Editing an antibody against a HIT family protein

The starting design is an antibody Fv, a pair of heavy and light variable domains, modelled against a HIT family protein from Propionibacteriaceae. It sits with all three heavy-chain CDR loops and the light chain's CDR-L3 on the target.

Target sequence: MSCVFCSIAEGGIPADVVARDQTGLAFLDLHPKQPGHTLVIPREHVRDLGDGAAAFARIAPLVTSTVARLKAKLGASGIKLVVNSGAEAGQEVFHLHVHLVPFYGQSEKPADREAVVGLLCGDA

Starting design: VH: EVQLVESGPALVKPTQTLTLTCSFSGFSLTTREYYLSWIRQPPGKALEWLALITYRRGSDYITYSSSLKTRLTISKDTSKSQVVLTMTNMDPVDTATYYCARLPVKLIPSSFYFDLWGRGTLVTVSS VL: QPVLTQPPSASGTPGQRVTISCSGSSSNIGATGVSWYQQVPGTAPKLLIYGNNKRPSGVPDRFSGSKSATSASLAISGLQSEDEADYYCAAVDITSGITGVFGGGTKLTVL

Structure prediction before any mutation:
Amino acid sequence: MSCVFCSIAEGGIPADVVARDQTGLAFLDLHPKQPGHTLVIPREHVRDLGDGAAAFARIAPLVTSTVARLKAKLGASGIKLVVNSGAEAGQEVFHLHVHLVPFYGQSEKPADREAVVGLLCGDA
Amino acid sequence: EVQLVESGPALVKPTQTLTLTCSFSGFSLTTREYYLSWIRQPPGKALEWLALITYRRGSDYITYSSSLKTRLTISKDTSKSQVVLTMTNMDPVDTATYYCARLPVKLIPSSFYFDLWGRGTLVTVSS
Amino acid sequence: QPVLTQPPSASGTPGQRVTISCSGSSSNIGATGVSWYQQVPGTAPKLLIYGNNKRPSGVPDRFSGSKSATSASLAISGLQSEDEADYYCAAVDITSGITGVFGGGTKLTVL
Repeated sequence: MSCVFCSIAEGGIPADVVARDQTGLAFLDLHPKQPGHTLVIPREHVRDLGDGAAAFARIAPLVTSTVARLKAKLGASGIKLVVNSGAEAGQEVFHLHVHLVPFYGQSEKPADREAVVGLLCGDA
Repeated sequence: EVQLVESGPALVKPTQTLTLTCSFSGFSLTTREYYLSWIRQPPGKALEWLALITYRRGSDYITYSSSLKTRLTISKDTSKSQVVLTMTNMDPVDTATYYCARLPVKLIPSSFYFDLWGRGTLVTVSS
Repeated sequence: QPVLTQPPSASGTPGQRVTISCSGSSSNIGATGVSWYQQVPGTAPKLLIYGNNKRPSGVPDRFSGSKSATSASLAISGLQSEDEADYYCAAVDITSGITGVFGGGTKLTVL
């Protein structure tokens, strides 16, 4: 099966990894809606929420720990979670992914992508 | 003003090493938004992809054409806004126009395309 | 030996509709979609279609693209003499990281 997100999870395509565990991978979106916009994916290839209930449940700890990391490292005050399930809802990659979109309120946002990478991906 | 400009020798003798430089302006590789790629086209023949490079912390991300990878080296000099391709053991069949092109580093299908091309530089391999 | 397969030639008369096919695999067109390039002899290729069916600014709407599984098609309606050119499909193949792949090109003749 050839899938871009499977290739990212296997290390075949580079990504700015924020967090990982045995169930999934969290990495920075390349066209972020806010600084630190992150995608969380299961390592297992499942198409969407309808097909992926078990995989979605298994990555929930990674989702919540990644939320905490974004808040702690970037100073985000809130995180919006979005899952687009199905093409009509805007899904373009058919490998289940959870968007984590940071919001900063009155806090100063990271200046640019390099700053975000430095704060979140410095352990690499 | 976003540009790519290829430079290098117009004539190379068989067995010599070809060195080509792509000078780019109006964008940066350090933002990780783009790859730079080399593509060639022998006279009257099809386009052939050669290599790509982009910036990564630690070491750059680089891929090569599988059929030519033992002959190719791609590198960058971000201080000069340049990418350099070296191709060893040149042969008359390597006579081609060599292009530098840009590819966005987006991970969705709508983003996989070469959005900017240089004019190309003709390299003739002959005694 | 291009990774993507195109017919080597196509032809049509002014005003007609011509299609050019491109056949790939699950690791390229199936994974990353297709883009199309027009090349007038002696010039660099010019982006014509990206993301399977999207036109960049300045490309007439008589050019359209489509994709089905691992294959793609470029359509030119209202054919004009200036459309006489070489046409290439391209994709990114993800088998061994990010690599570019091109079709063999189609020479379009306007009769």

Every structure and effect described here is an unverified prediction from a structural model, not a measurement. Residues are numbered sequentially along each chain, not by an antibody scheme.

In CDR-H3, heavy Leu107 lies against the target's Val4, Ile8 and Leu30. Heavy Val105 also meets target Leu30, heavy Lys106 hydrogen-bonds to target His31, and heavy Ile108 rests on target Val93. Heavy Arg32 forms a salt bridge with target Asp16, while heavy Arg56 and Tyr61 lean on target Pro14. Light Ile94 and Ile98 share target Ile13, and the former also reaches target Ser2 and Cys3. Each new design is compared with the working design, the best one so far.

Heavy Y55D puts an acid in place of a CDR-H2 tyrosine that has no consistent contact with the target. What is the predicted effect on binding?

Result: Negligible. The aspartate finds no lasting partner either. Heavy Arg57 gains contact with target Val117, while heavy Arg32 comes near the similarly charged target Arg113, and these shifts may offset each other. The tyrosine stays.

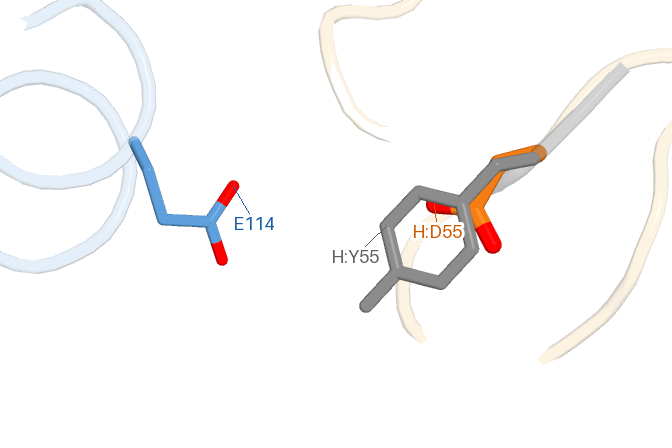
Heavy Y55D beside target Glu114, with the old side chain in gray, the new one in orange and the target in blue. Dashes in these pictures mark polar contacts in a single prediction; the discussion ignores those that don't recur across predictions.

Consider heavy I108K, which swaps the CDR-H3 isoleucine on target Val93 for lysine. Does it raise, lower or preserve predicted binding?

Result: It lowers it. The model can no longer place the antibody with confidence. A long, charged side chain probably suits this nonpolar contact poorly, and the edit is dropped.

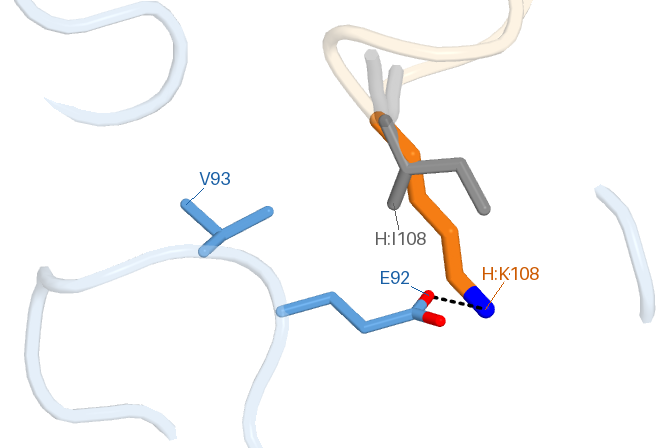
Heavy I108K with target Glu92 and Val93.

Heavy T31A trims a CDR-H1 threonine that only grazes target Arg113. Is binding expected to be better or worse?

Result: Neither; it looks about equal. Alanine makes no regular contact, which suggests that the threonine's touch matters little. The working design is unchanged.

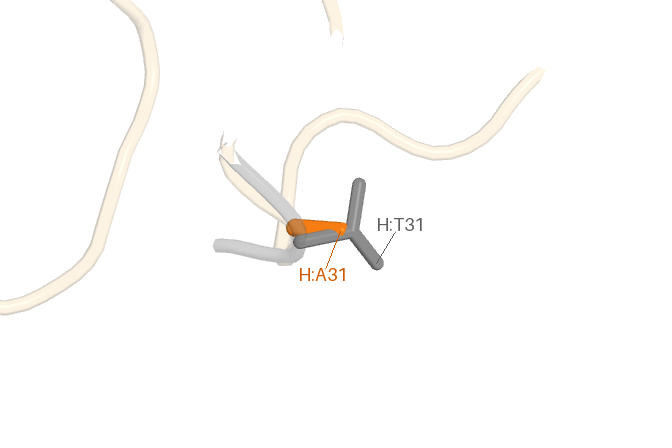
Heavy T31A, with no target residue near enough to draw.

Heavy P109S replaces a CDR-H3 proline that brushes target Glu92. What verdict describes the computed effect on binding?

Result: Improvement. Serine only skims target Glu92 and Val93, but the backbone of heavy Val105 gains a hydrogen bond to target His31. Removing the rigid proline ring may let the loop settle more favorably. This becomes the working design.

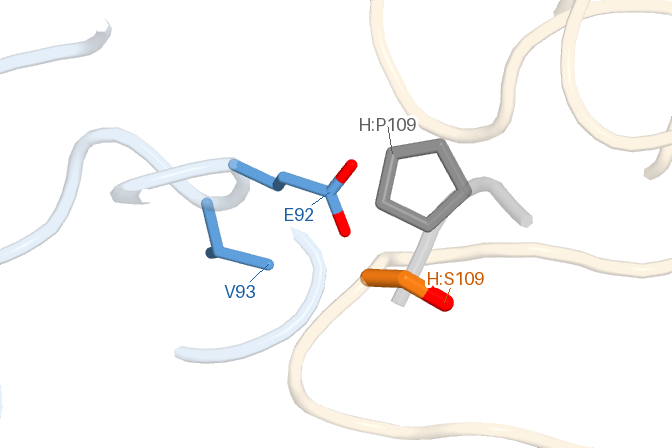
Heavy P109S near target Glu92 and Val93, with the old binder laid onto the new pose.

Light A31G removes the methyl group of a CDR-L1 alanine that sits against target Ser2. Does predicted binding rise, fall or hold?

Result: It falls sharply, and no reliable pose emerges. Glycine offers no side chain to pack and loosens the backbone, either of which could be responsible. The alanine is kept.

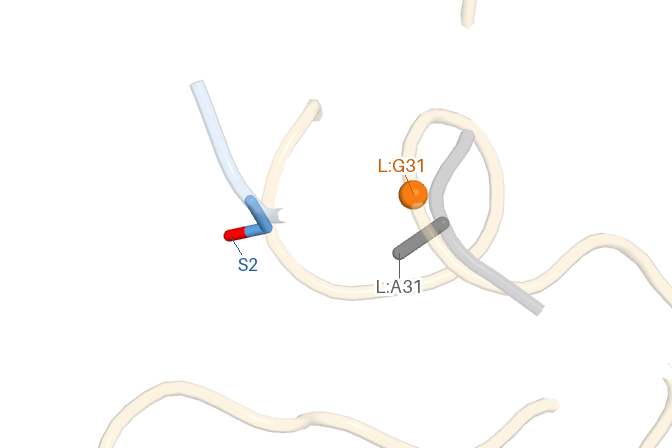
Light A31G with target Ser2.

Light S27N, also in CDR-L1, puts a larger amide where serine lightly touches target Ser2. Does that leave modelled binding better or worse?

Result: Far worse. The antibody's placement is again uncertain. So faint a contact does not explain so large a loss, though asparagine might disturb the loop's shape. The edit is discarded.

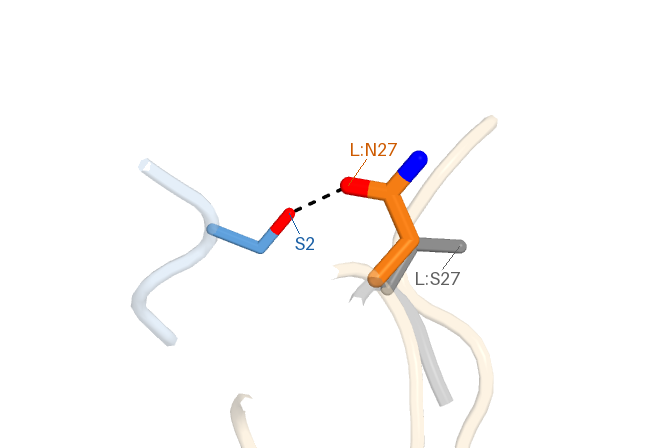
Light S27N with target Ser2.

The next design combines heavy E33V, L107F and I108T. In the working design, heavy Glu33 of CDR-H1 just reaches target Leu30 and His31. In CDR-H3, heavy Leu107 now lies on target Ile8, Phe27 and Leu30, and heavy Ile108 on target Leu39 and His99. What is the predicted consequence?

Result: Improvement. Heavy Val33 nestles against target Leu30 and Arg113, with a backbone-to-backbone hydrogen bond to that leucine. Heavy Phe107 keeps its predecessor's partners and adds target Phe5 and Ile13, and heavy Thr108 likewise adds target His97. Heavy Ser109 and the backbone of heavy Ser110 gain hydrogen bonds to target Glu92, against which Ser110 also packs.

Fuller coverage of the hydrophobic surface is a plausible reason, but no single edit can take the credit. All three are carried forward.

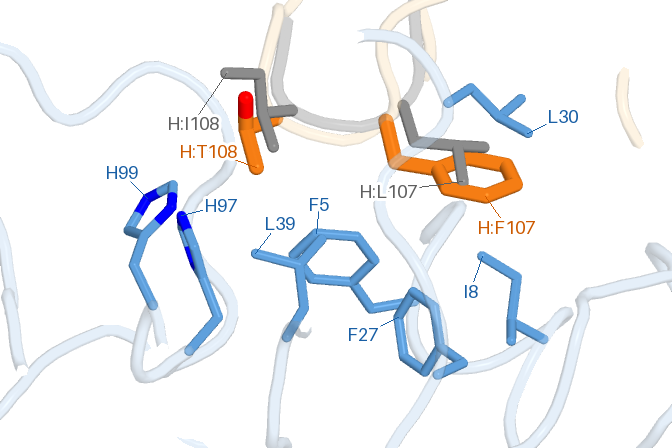
Heavy L107F and I108T among target Phe5, Ile8, Phe27, Leu30, Leu39, His97 and His99.

Heavy F107N exchanges the ring lying among target Phe5, Ile8, Ile13, Phe27 and Leu30 for a small amide. Does it raise, lower or preserve computed binding?

Result: It lowers it greatly. Asparagine holds on to only target Leu30, and heavy Ser110 stops packing against target Glu92. A side chain both short and polar probably leaves the hydrophobic patch uncovered. Phenylalanine stays.

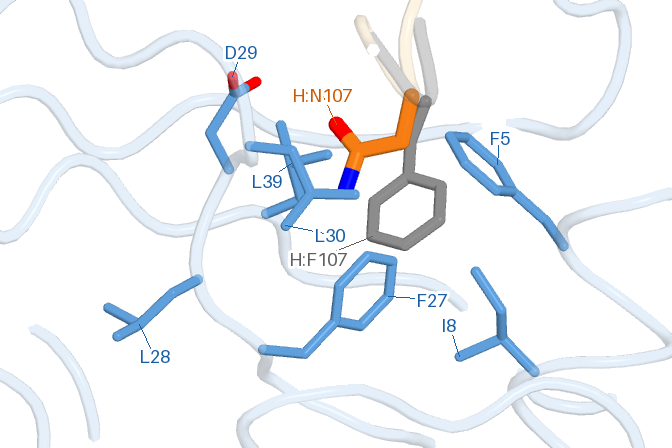
Heavy F107N with target Phe5, Ile8, Phe27, Leu28, Asp29, Leu30 and Leu39.

Heavy Y61N, light S26Y and light G97S come together. Heavy Tyr61 in CDR-H2 rests on target Pro14, light Ser26 in CDR-L1 grazes target Ser2, and light Gly97 in CDR-L3 skims target Gly12 and Ile13. Is this design predicted to bind better or worse?

Result: Far worse, with no dependable pose from which to read new contacts. Aromatic rings stack well on proline, so losing the tyrosine could matter, but either light-chain edit could also be the cause. None is kept.

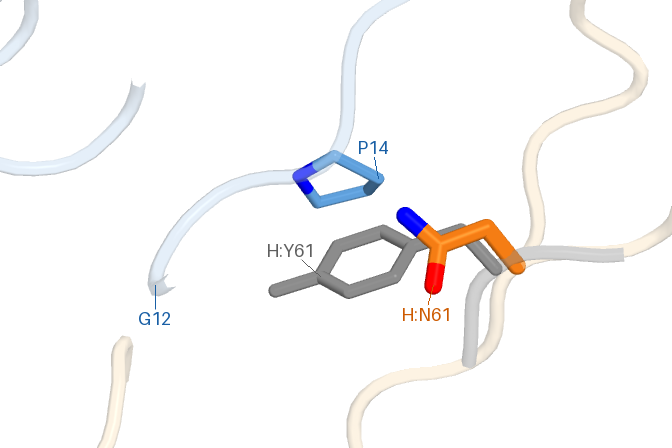
Heavy Y61N near target Gly12 and Pro14, with the variant laid onto the earlier design's pose.

Heavy T30S takes a methyl group from a CDR-H1 threonine whose backbone hydrogen-bonds to that of target Arg113. What word sums up the expected change in binding?

Result: Negligible. Serine lacks that bond and merely brushes target Glu114, and heavy Ser110 loses its hold on target Glu92. New packing may compensate: heavy Arg32, Arg57 and Phe107 settle against target Asp16, Val117 and Ala15, respectively. The working design keeps threonine.

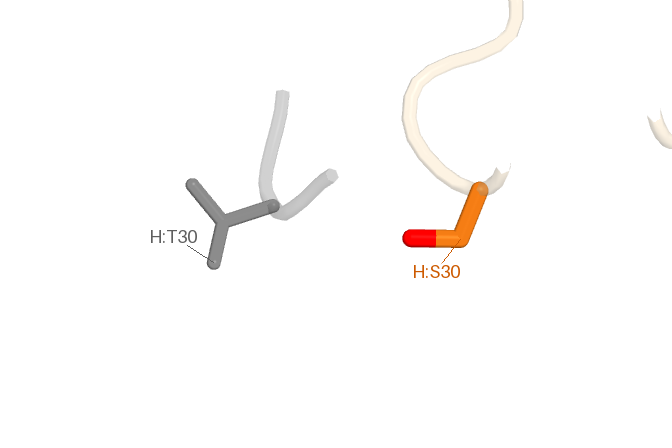
Heavy T30S, with the old binder laid onto the new pose and no target residue close enough to show.

Heavy P104Y puts tyrosine in place of a CDR-H3 proline that has no regular partner on the target. Does predicted binding rise, fall or hold?

Result: It rises greatly. Heavy Tyr104 both packs against target His31 and hydrogen-bonds to it. Heavy Arg32 gains packing on target Asp16, and heavy Arg57 a hydrogen bond to the backbone of target Glu114. Heavy Ser109 trades its hydrogen bond to target Glu92 for packing, heavy Ser110 loses its own bond there, and heavy Phe107 leaves target Phe27.

A ring bearing a hydroxyl suits histidine, which is both aromatic and polar, and this pairing likely outweighs the losses. Freeing the backbone from proline may also help. This becomes the working design.

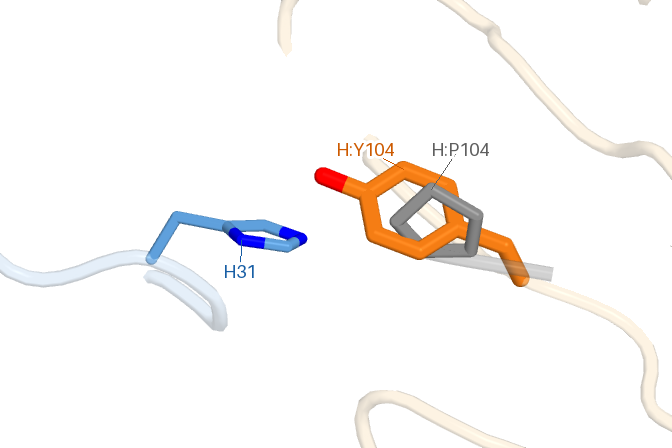
Heavy P104Y with target His31.

Heavy F107Q substitutes glutamine for the ring now touching target Phe5, Ile8, Ile13 and Leu30. Is modelled binding better or worse?

Result: Neither; it looks about level. Glutamine lies along target Val4, Ile8 and Leu30. One carbon longer than asparagine, it may reach enough of the patch to serve. Heavy Tyr104 is now present too and might cushion the change, so length is not isolated as the cause. Phenylalanine is retained.

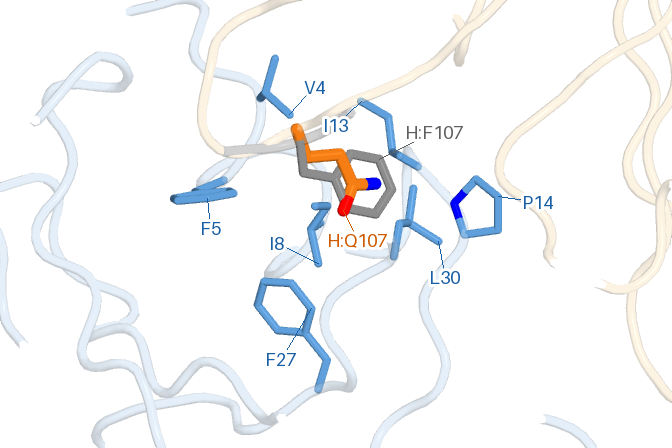
Heavy F107Q with target Val4, Phe5, Ile8, Ile13, Pro14, Phe27 and Leu30.

Heavy T54A shortens a CDR-H2 threonine that makes no sustained contact with the target. What is the predicted effect?

Result: Negligible. Alanine also stays out of contact. Heavy Arg56 loses its packing on target Pro14, its hydrogen bond to the target's Ala15 backbone and its salt bridge with target Asp16, apparently at little cost. The edit is not adopted.

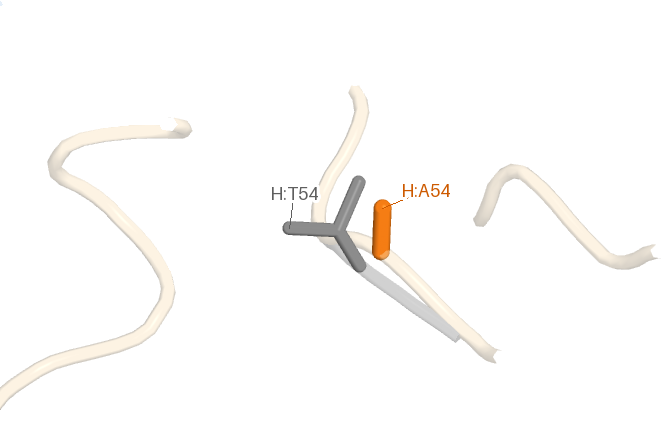
Heavy T54A, with no target residue within drawing range.

Light S96G removes the side chain of a CDR-L3 serine with no consistent target contact. Does it raise, lower or preserve expected binding?

Result: It roughly preserves it. Glycine gains no partner, and heavy Arg56 again loses its bonds to target Ala15 and Asp16, a further hint that they are dispensable. The serine stays.

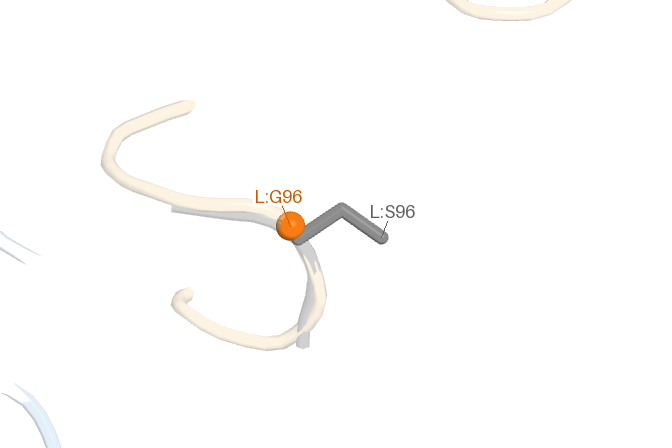
Light S96G, with no target residue near enough to appear.

The best design overall carries heavy E33V, P104Y, L107F, I108T and P109S, with the light chain unchanged. It is predicted to bind far better than the starting design, and its interface is modelled with confidence.

Final design: VH: EVQLVESGPALVKPTQTLTLTCSFSGFSLTTRVYYLSWIRQPPGKALEWLALITYRRGSDYITYSSSLKTRLTISKDTSKSQVVLTMTNMDPVDTATYYCARLYVKFTSSSFYFDLWGRGTLVTVSS VL: QPVLTQPPSASGTPGQRVTISCSGSSSNIGATGVSWYQQVPGTAPKLLIYGNNKRPSGVPDRFSGSKSATSASLAISGLQSEDEADYYCAAVDITSGITGVFGGGTKLTVL

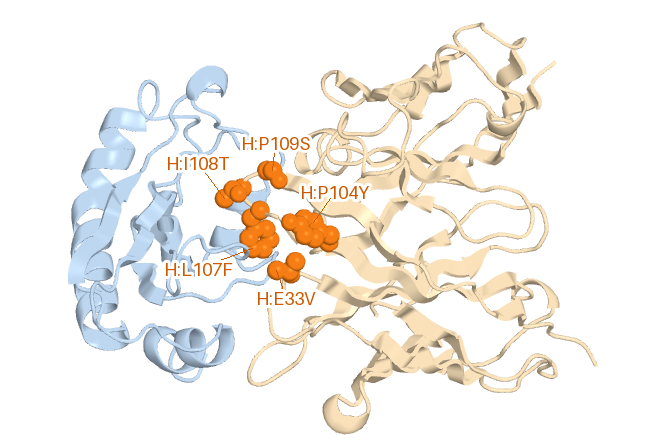
The final complex, with the target in pale blue, the binder in pale orange and the side chains that differ from the start as orange spheres.

The predictions favor a binder whose CDR-H3 engages both the target's His31 and its hydrophobic patch around Ile8 and Leu30. Tyrosine at heavy 104 supplies a ring and a hydrogen bond for the histidine. Heavy 107 seems to need reach more than aromaticity: phenylalanine serves, as does glutamine alongside heavy Tyr104. Heavy 108 appears to suit a compact, uncharged residue, and serine is preferred to proline at heavy 109. Valine at heavy 33 fits against target Leu30, though its own contribution is untested.

Around that core, the predictions favor keeping light Ala31 and Ser27 near target Ser2 and, less certainly, heavy Tyr61 on target Pro14, whereas the salt bridge from heavy Arg56 looks optional. They argue against lysine at heavy 108, asparagine at heavy 107 or light 27, and glycine at light 31.